Lysine 26 stood out on this target surface: of all the target residues the starting antibody touched, it alone took part in a salt bridge. It sat on a helix with Asn29 and Arg30. Beyond them, a loop ran from Tyr31 through Ser38, a second helix carried Asp41 and Glu44, and a strand offered Gln76.

The target was a DUF3223 domain-containing protein from Roseobacter sp., and the binder was an antibody Fv. The prefixes H: and L: mark the binder's heavy and light chains; residues without a prefix belong to the target. Numbering runs sequentially along each chain, not by an antibody scheme. The structures were predicted, and each binding label was computed from how the interface looked in them, so nothing here was measured.

Target sequence: MARKIPVTVGGIEYESKKDAIEHFKKMLNRYDIGDRVSAGDQAELHELVKRHPEAEARIGTGVESFSVRDGDFGTQCFSITRLDGTTQNFSFRACI

Starting design, the first baseline: VH: DVQLQESGPSLVKPSQTLSLTCSVTGDSISSRSWSWIRKFPGNRLEYMGFVRYSDYTFYNPSLKSRISITRDTSKNQYYLDLNSVTTEDTATYYCANRNLDYWGQGTLVTVSA VL: DIVLTQSPATLSVTPGNSVSLSCRASQSIHDQLHWYQQKSHESPRLLIKYANTLESGIPSRFSGSGSGTDFTLSINSVETEDFGMYFCQQNGDLPATFGGGTKLEIK

This is the structural model for those sequences.
């Protein structure tokens, strides 16, 4: 049996990378394109986006809010609305 | 104002396909996800599934082999087909957006010989 | 599927009094719980989204609380138009599911 490597996002520990991926995949799929995510989910996404390899560039001027927008290949993707009003998609998988 | 209206037969015989139309006015269906829900006698609600842009669908596993949800963006309509119905499919059928904050009036469909 | 258990099944109340309705989820759904009212011969009407956010146009006597598995809808000073069915609904996992409902009726 393959060894599981825990992942911690904010104060929440997932037993494996797969478990974390499934959690955020379920979160993303709660929403329709154009929706702003709930206050509770935004708190988790604030912690998640800091883990992105290019977090500084993605966050830019700062995060005002999170929403769901069009992703690649007809998929959905989380998006940052920055403090300066610009928007930036990011992959939750890249943050894990 | 976004409005949804169900239309279709009120009586369907067992083993036939139940087919309903939802007509949407006040917004384009092409950019959002659209759902079907049914309410059985006795007030039990069941989420049936949704269709979204690019024709991606989700179906409740309890219905997966029998259900089809499609759309026609040129008519601003989406559709429910439920195959091989039985008397247990007698319910009021609602169309709604995926977030379930806009609902149609509902249409009672009775499955009876 | 996530099971939502609503209690009580029926709640009799005199207008002017306050009530609380319970919804319990079979597993944690965080804040992904919504409350609906349905009167006879009408479609469901969204009251509360994400456990505690009042929908636009809904009277402030309605409020929601809870997270995880235990959720409450409160109606402060029930009015005659409030009688009917109340359902909770979850989007924490697919498929979305509904509770069995609480009937609010005049005492």
């Amino acid at each position: 049996m393959a060894r599981k490597i825990p992942v911690t996002v904010g104060g929440i520990e997932y037993e494996s990378k797969k478990d974390a991926i499934e959690h955020f995949k379920k979160m993303l799929n709660r929403y329709d394109i154009g929706d702003r995510v709930s206050a509770g989910d935004q708190a988790e996404l604030h912690e998640l986006v800091k883990r992105h390899p290019e977090a500084e560039a993605r966050i830019g001027t700062g995060v005002e809010s999170f929403s769901v927008r069009d992703g690649d290949f007809g998929t959905q993707c989380f998006s940052i609305t920055r403090l300066d009003g610009t928007t930036q998609n990011f992959s939750f998988r890249a943050c894990i | 104002d976004v409005q949804l209206q169900e239309s279709g037969p009120s009586l369907v015989k067992p083993s036939q396909t139940l087919s309903l139309t939802c007509s949407v006015t006040g917004d384009s269906i092409s950019s959002r996800s659209w759902s079907w829900i049914r309410k059985f006698p006795g007030n039990r609600l069941e989420y049936m599934g949704f269709v979204r842009y690019s024709d991606y669908t989700f179906y409740n596993p309890s219905l997966k082999s029998r259900i089809s949800i499609t759309r026609d963006t040129s008519k601003n309509q989406y559709y429910l087909d439920l195959n091989s119905v039985t008397t247990e499919d007698t319910a009021t059928y609602y169309c709604a957006n995926r977030n379930l904050d806009y609902w149609g009036q509902g249409t009672l469909v009775t499955v009876s010989a | 599927d996530i099971v939502l258990t609503q209690s009580p099944a029926t709640l009799s109340v005199t207008p002017g009094n306050s009530v609380s309705l319970s919804c319990r989820a079979s597993q944690s759904i965080h804040d992904q719980l919504h409350w609906y009212q349905q009167k006879s011969h009408e479609s469901p009407r969204l009251l509360i989204k994400y456990a505690n956010t009042l929908e636009s146009g809904i009277p402030s006597r309605f409020s929601g609380s809870g997270s995880g598995t235990d959720f409450t809808l409160s109606i402060n000073s029930v009015e005659t138009e409030d009688f009917g069915m109340y359902f909770c609904q979850q989007n924490g996992d697919l498929p979305a599911t509904f509770g069995g409902g609480t009937k609010l009726e005049i005492k």

In the starting model, the heavy chain held the loop and strand. H:Ser33 hydrogen-bonded to Asp32 through both backbone and side chain, H:Arg52 reached Gln76, H:Tyr53 packed against Ile33, H:Arg98 bonded to the backbone of Asn29 and Tyr31, and H:Asn99 bonded to Asp35. The light chain covered the helices: L:Asp31 bonded to Ser38 and the backbone of Gly40, L:Gln32 lay against Arg30, L:Tyr50 against Ser38, and L:Asp93 paired with Lys26. Each design below changed the baseline of its moment. Try to guess each outcome from the chemistry before reading on.

## Design 1: L:N91E + L:D93W

Both substitutions fell in CDR-L3. L:Asn91 had only grazed Arg30, while L:Asp93 packed against Lys26 and formed the salt bridge with it. The L:N91E + L:D93W variant was predicted to bind the target less tightly than the baseline, which was kept. Neither new side chain was placed reliably, so their contacts could not be read. Tryptophan has no charge to offer Lys26, which probably hurt, though the pair was not separated.

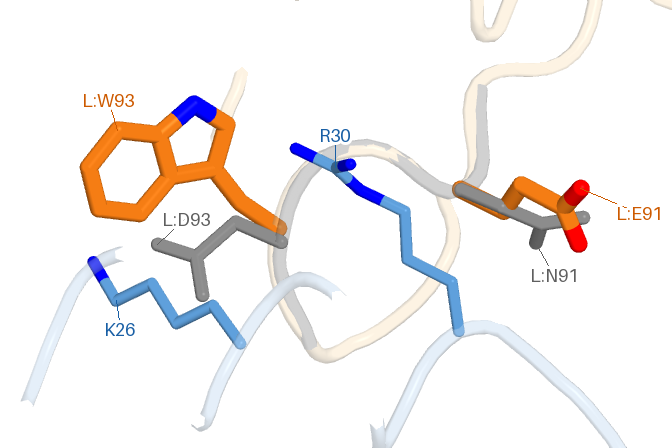
Close-up of L:D93W and L:N91E laid onto the earlier design's pose, with the old side chains gray, the new ones orange, and target residues Lys26 and Arg30 blue. The close-ups each come from a single predicted structure, whose polar contacts are dashed; some don't hold up in repeat predictions, and the text doesn't count them.

## Design 2: L:Y50H + L:D93G

L:Tyr50, in CDR-L2, had packed against Ser38, and L:Asp93 again supplied the salt bridge to Lys26. Following L:Y50H + L:D93G, the binder was predicted to bind less tightly, and the baseline stood. The model gave no dependable position for either replacement. Glycine has no side chain with which to answer the lysine's charge, a likely part of the cost, but the histidine may have contributed too.

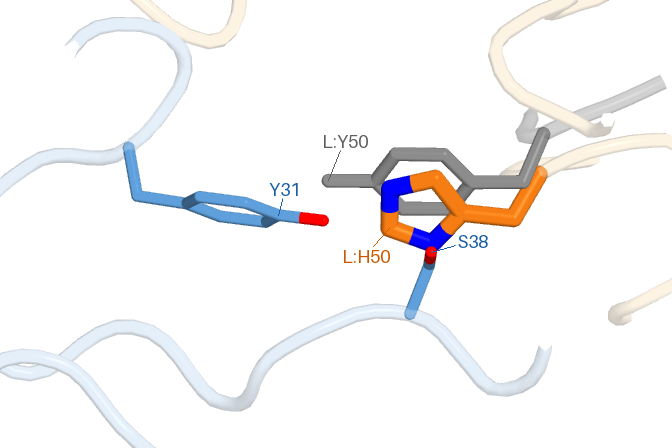
Close-up of L:Y50H near target residues Tyr31 and Ser38.

## Design 3: H:S33R

H:Ser33, in CDR-H1, had made two kinds of hydrogen bond to Asp32, one from its backbone and one from its side chain. The predicted annotation for H:S33R was affinity-reducing, and the baseline was unchanged. Arginine's charge is opposite to that of Asp32, so a gain might have seemed plausible, yet its placement was uncertain. Perhaps the much larger side chain could not be accommodated where a small serine had fitted.

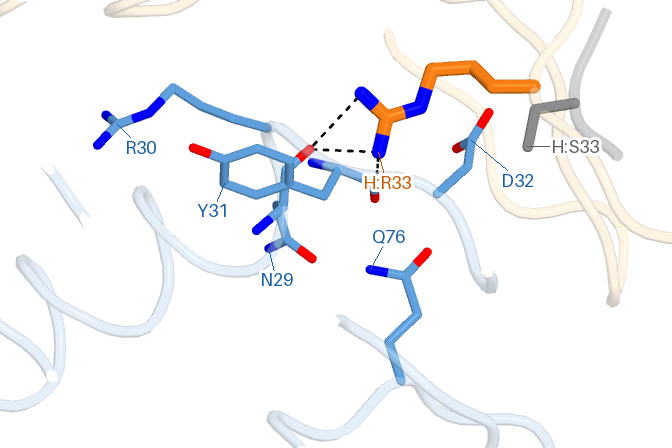
Close-up of H:S33R with target residues Asn29, Arg30, Tyr31, Asp32 and Gln76.

## Design 4: H:R52K + L:D93K

H:Arg52, in CDR-H2, had hydrogen-bonded to Gln76 and packed along it. On the other chain, L:Asp93 held Lys26. The H:R52K + L:D93K variant was predicted to bind less tightly than the baseline, which was retained. Neither lysine could be located with confidence. L:D93K would have set a positive charge toward the positive Lys26, a probable penalty, but the share owed to H:R52K remained unknown.

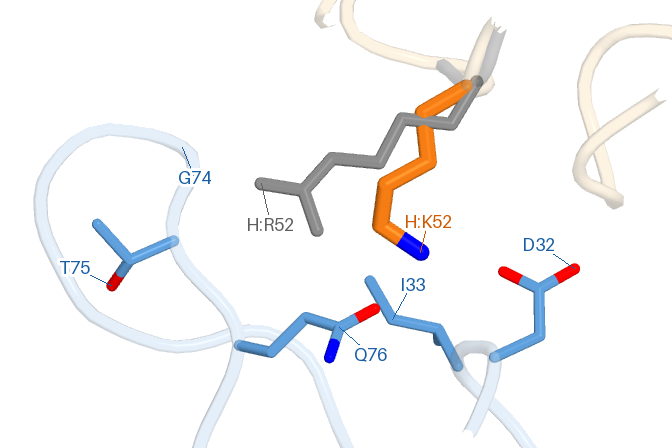
Close-up of H:R52K laid onto the earlier design's pose, with target residues Asp32, Ile33, Gly74, Thr75 and Gln76.

## Design 5: H:R32D + L:G92E

These two positions had contributed little. H:Arg32, in CDR-H1, only brushed Asp32, and L:Gly92, in CDR-L3, only brushed Arg30. Following H:R32D + L:G92E, the binder was predicted to bind less tightly, and neither substitution was carried forward. The new side chains had no trustworthy placement. An acid at H:32 would have faced the acidic Asp32, which may have been unfavorable; the effect of L:G92E could not be told apart from it.

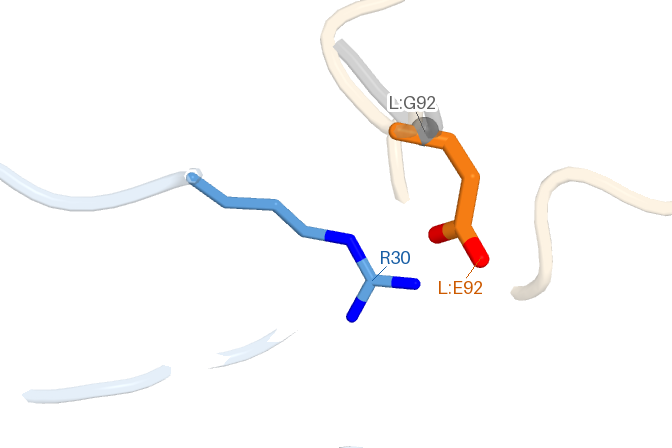
Close-up of L:G92E laid onto the earlier design's pose, with target residue Arg30.

## Design 6: L:Y50R

L:Tyr50 was now changed alone, losing the side chain that had rested against Ser38. The predicted annotation for L:Y50R was affinity-reducing, so the tyrosine stayed. The arginine's position was unclear in the model. The likely loss was the aromatic ring, which a flexible charged chain does not replace.

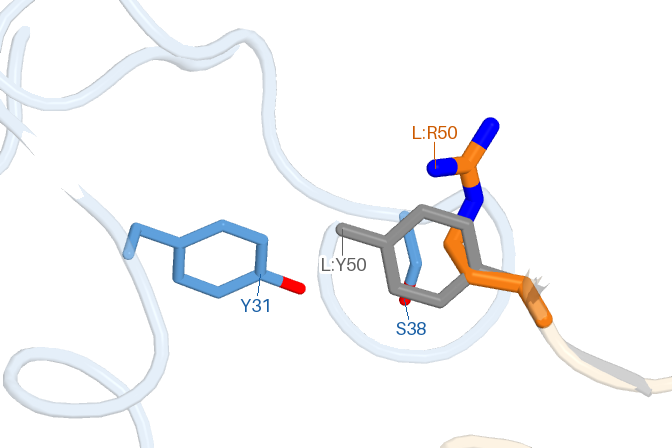
Close-up of L:Y50R laid onto the earlier design's pose, with target residues Tyr31 and Ser38.

## Design 7: H:S54R

H:Ser54, in CDR-H2, had made only slight contact with Gly74. The H:S54R variant was predicted to bind less tightly than the baseline, which remained in place. The arginine was not modelled confidently, and the contacts did not explain the result. A long, charged side chain may simply have been awkward at this spot.

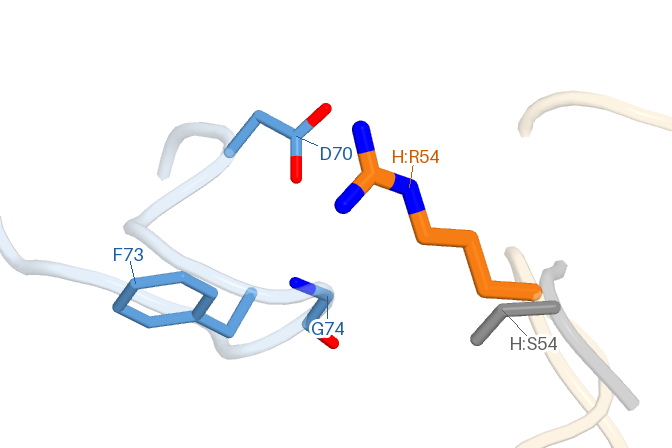
Close-up of H:S54R with target residues Asp70, Phe73 and Gly74.

## Design 8: L:Y50S

L:Tyr50 was changed alone once more, this time to a small polar residue, again at the contact with Ser38. Following L:Y50S, the binder was predicted to bind less tightly, and the baseline held. The serine had no reliable pose. It has far less surface than tyrosine and no ring, which probably left Ser38 poorly covered.

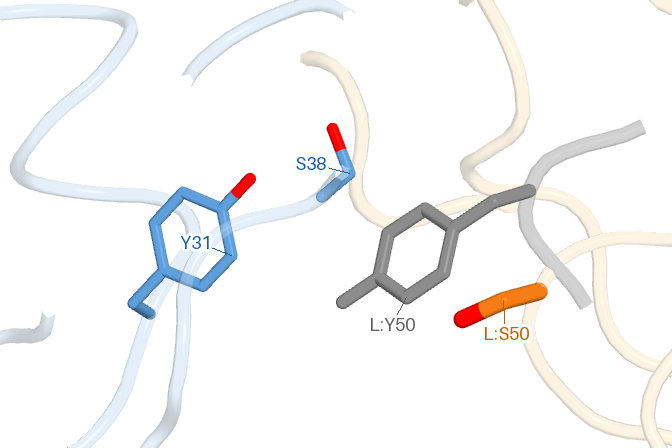
Close-up of L:Y50S with target residues Tyr31 and Ser38.

## Design 9: L:N91Q

L:Asn91, which had barely met Arg30, was exchanged for its one-carbon-longer relative. The predicted annotation for L:N91Q was affinity-neutral, and the baseline kept its asparagine. In the model, L:Gln91 hydrogen-bonded to the backbone of Arg30. Since both side chains end in the same amide group, a similar result was reasonable, and the extra bond brought no predicted gain.

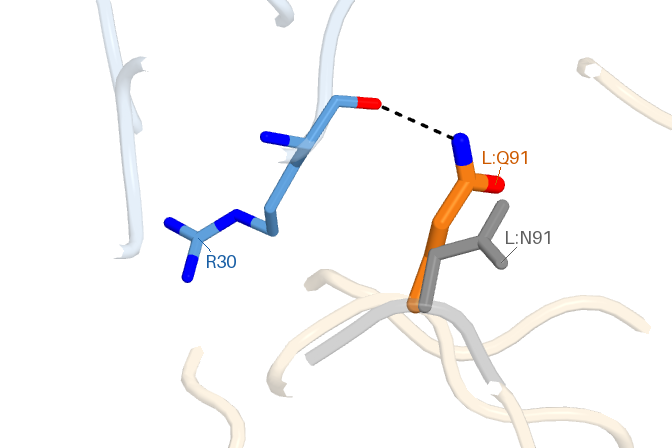
Close-up of L:N91Q with target residue Arg30.

## Design 10: H:S33Y + L:N91Y

H:Ser33 carried the paired hydrogen bonds to Asp32, and L:Asn91 sat lightly by Arg30. The H:S33Y + L:N91Y variant was predicted to bind less tightly than the baseline, which did not change. Neither tyrosine was placed securely. Bulk at H:33 may again have been the trouble, as with arginine there, but L:N91Y could equally have contributed.

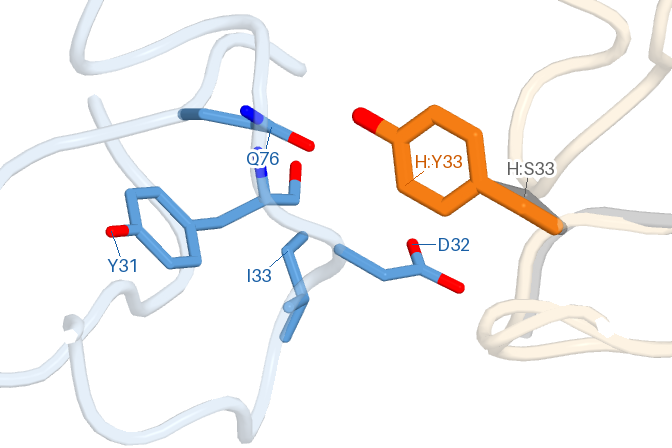
Close-up of H:S33Y laid onto the earlier design's pose, with target residues Tyr31, Asp32, Ile33 and Gln76.

## Design 11: L:G92Y

L:Gly92, with no side chain, had hardly touched Arg30. Following L:G92Y, the binder was predicted to bind far more tightly, and this design became the new baseline. L:Tyr92 packed against Arg30, and the neighboring L:Asn91 gained a hydrogen bond to that residue's backbone. H:Arg52 lost its packing on Gln76, and H:Arg98 its bond to the backbone of Tyr31. The broad aromatic ring against arginine's side chain probably outweighed those losses.

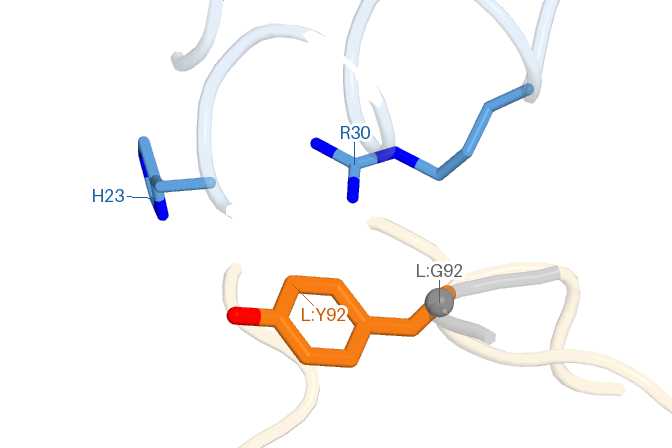
Close-up of L:G92Y with target residues His23 and Arg30.

## Design 12: H:R98P + L:Y50W

In the new baseline, H:Arg98, in CDR-H3, bonded to the backbone of Asn29, and L:Tyr50 packed against both Tyr31 and Ser38. The predicted annotation for H:R98P + L:Y50W was strongly affinity-reducing, and the baseline was kept. H:Pro98 made no steady contact, while L:Trp50 still covered Ser38 but not Tyr31. Contacts from H:Arg32 to Ile33 and Asp35, and from H:Asn99 to Asp35, also vanished. Proline cannot replace arginine's polar, charged group, a probable factor, though the two edits were never separated.

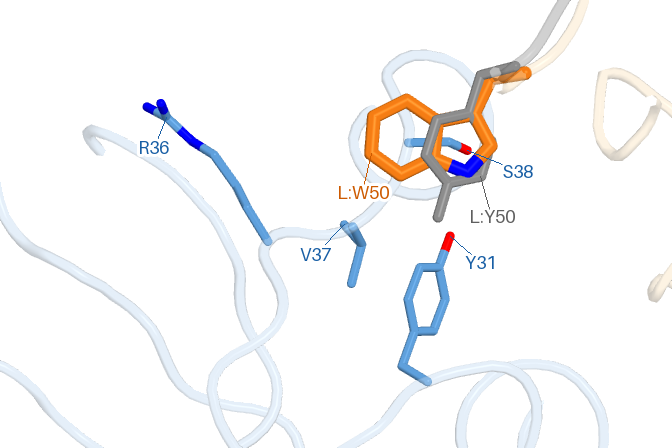
Close-up of L:Y50W with target residues Tyr31, Arg36, Val37 and Ser38.

## Design 13: L:D31I + L:N91M

L:Asp31, in CDR-L1, had hydrogen-bonded to Ser38 and the backbone of Gly40, despite lying near the like-charged Asp41. L:Asn91 had bonded to the backbone of Arg30. The L:D31I + L:N91M variant was predicted to bind far less tightly than the baseline, which stood. Both new side chains were poorly resolved. Neither isoleucine nor methionine can hydrogen-bond through its side chain as the old residues did, which likely mattered.

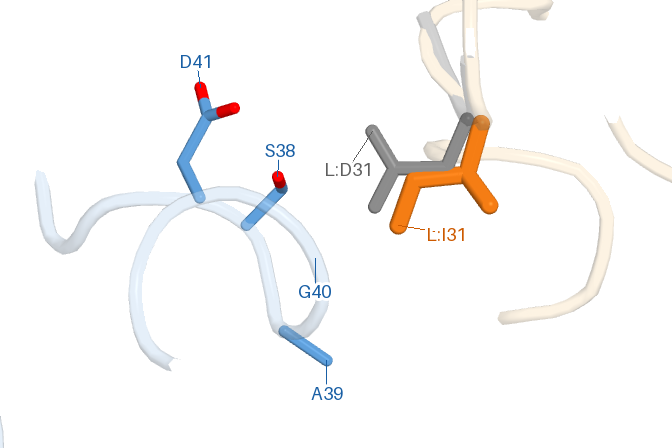
Close-up of L:D31I laid onto the earlier design's pose, with target residues Ser38, Ala39, Gly40 and Asp41.

## Design 14: L:Y92R

The tyrosine packed on Arg30 was replaced by arginine, with nothing else altered. Following L:Y92R, the binder was predicted to bind far less tightly, and L:Tyr92 stayed. L:Arg92 still lay against Arg30, but now with like charges close together. L:Asp31 lost its bonds to Ser38 and Gly40, and L:Gln32 its bond to Asp41. Repulsion between the arginines was a likely cause.

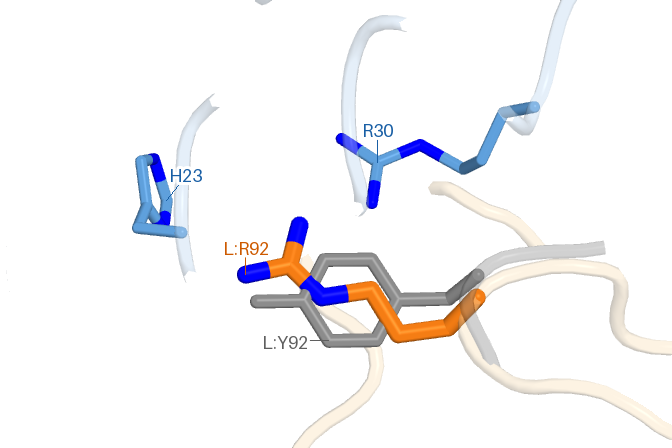
Close-up of L:Y92R with target residues His23 and Arg30.

## Design 15: L:D31M + L:Y92D

This design altered L:Asp31, with its bonds to Ser38 and Gly40, and L:Tyr92, with its packing on Arg30. The predicted annotation for L:D31M + L:Y92D was strongly affinity-reducing, and both original residues were retained. The model was unsure of both replacements. Methionine's side chain could not renew the hydrogen bonds and aspartate had no ring to offer, so either change, or both, may have been responsible.

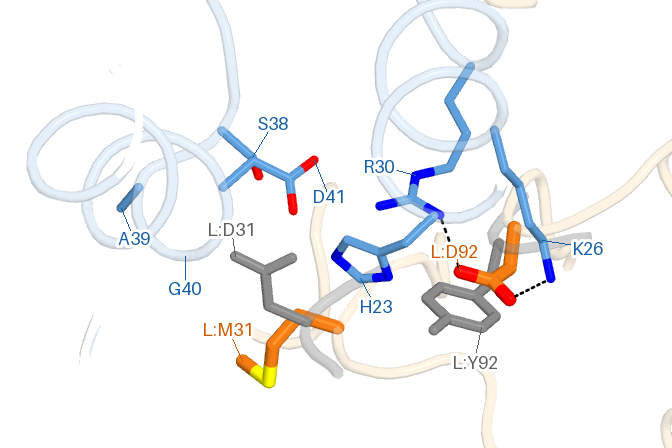
Close-up of L:Y92D and L:D31M with target residues His23, Lys26, Arg30, Ser38, Ala39, Gly40 and Asp41.

## Design 16: H:R98Y + L:Y92E

H:Arg98 bonded to the backbone of Asn29, and L:Tyr92 packed on Arg30. The H:R98Y + L:Y92E variant was predicted to bind less tightly than the baseline, which was again kept. Yet the new contacts looked respectable: H:Tyr98 kept the Asn29 bond and packed on Tyr31 and Asp32, while L:Glu92 formed a salt bridge with Arg30. L:Asn91 lost its bond to the Arg30 backbone. Losing the ring at L:92 may have cost more than the new charge pair returned, but the double change left this open.

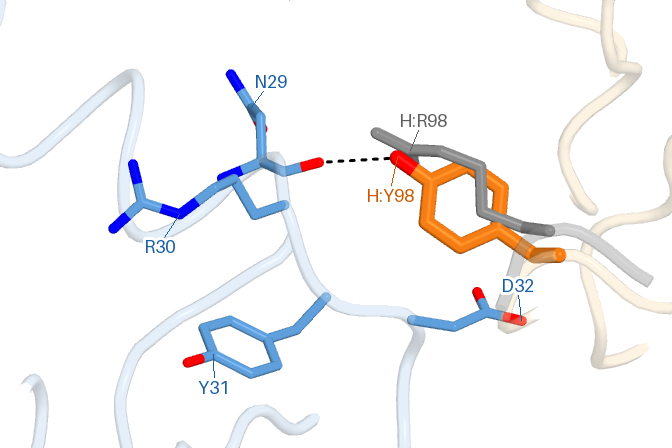
Close-up of H:R98Y with target residues Asn29, Arg30, Tyr31 and Asp32.

## Design 17: L:H30K + L:L94K

L:His30, in CDR-L1, had just touched His23 and Glu44, and L:Leu94, in CDR-L3, had no steady contact. Following L:H30K + L:L94K, the binder was predicted to bind more tightly, and both lysines joined L:Tyr92 in the new baseline. L:Lys30 formed salt bridges with Asp41 and Glu44, though it also lay near the like-charged Arg30. L:Lys94 only skimmed Asn29, and H:Arg32 lost its contacts with Ile33 and Asp35. The acidic pair probably favored a positive charge at L:30, but L:L94K was not tested apart from it.

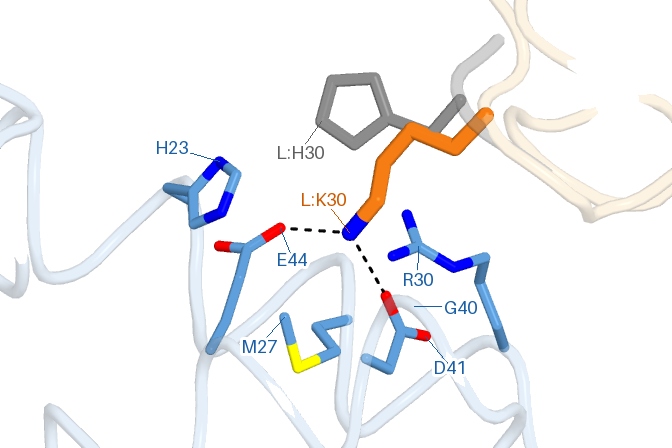
Close-up of L:H30K with target residues His23, Met27, Arg30, Gly40, Asp41 and Glu44.

## The best design and its lessons

Design 17 was the overall best, combining L:G92Y, L:H30K and L:L94K. It was predicted to bind far more tightly than the starting design, with moderate confidence in its modelled interface.

Final design: VH: DVQLQESGPSLVKPSQTLSLTCSVTGDSISSRSWSWIRKFPGNRLEYMGFVRYSDYTFYNPSLKSRISITRDTSKNQYYLDLNSVTTEDTATYYCANRNLDYWGQGTLVTVSA VL: DIVLTQSPATLSVTPGNSVSLSCRASQSIKDQLHWYQQKSHESPRLLIKYANTLESGIPSRFSGSGSGTDFTLSINSVETEDFGMYFCQQNYDKPATFGGGTKLEIK

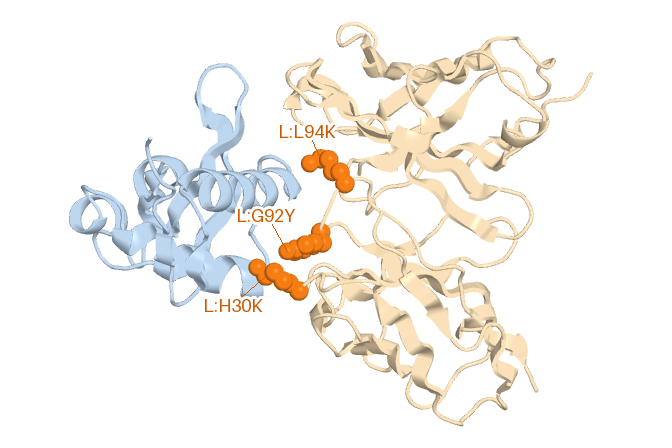
The whole final complex, with the target pale blue, the binder pale orange, and the side chains that differ from the start shown as orange spheres.

The predictions favored a light chain matched to the helices by shape and charge. At L:92, facing Arg30, they favored an aromatic tyrosine: glycine was much weaker, arginine alone was far worse, and the acids also fell short, though always alongside another change. At L:30, a lysine able to reach Asp41 and Glu44 looked promising, with credit shared with L:L94K. At L:93, the acid facing Lys26 was worth keeping; tryptophan, glycine and lysine all accompanied losses, each within a pair.

L:50 favored tyrosine over arginine or serine, each tested alone, while histidine and tryptophan appeared only in losing pairs. L:31 favored aspartate, whose hydrogen bonds to Ser38 and Gly40 the greasy replacements could not make, again with a second edit present. L:91 tolerated either amide, asparagine or glutamine.

On the heavy chain, a small serine at H:33 suited Asp32. Arginine alone did worse there, and tyrosine did so in a pair. H:54 was better left as serine than made arginine. The arginines at H:52 and H:98 looked worth keeping, but they were changed only in company, so the evidence was weaker. H:Tyr53, H:Asn99 and L:Gln32 made contacts in the final model but were never substituted, so their importance remained untested.

Overall, the predictions advised against positive charge at L:92 or L:93, beside Arg30 and Lys26, against bulk at H:33, and against giving up the ring at L:50. They also cautioned that a new salt bridge or hydrogen bond did not by itself promise a better binder.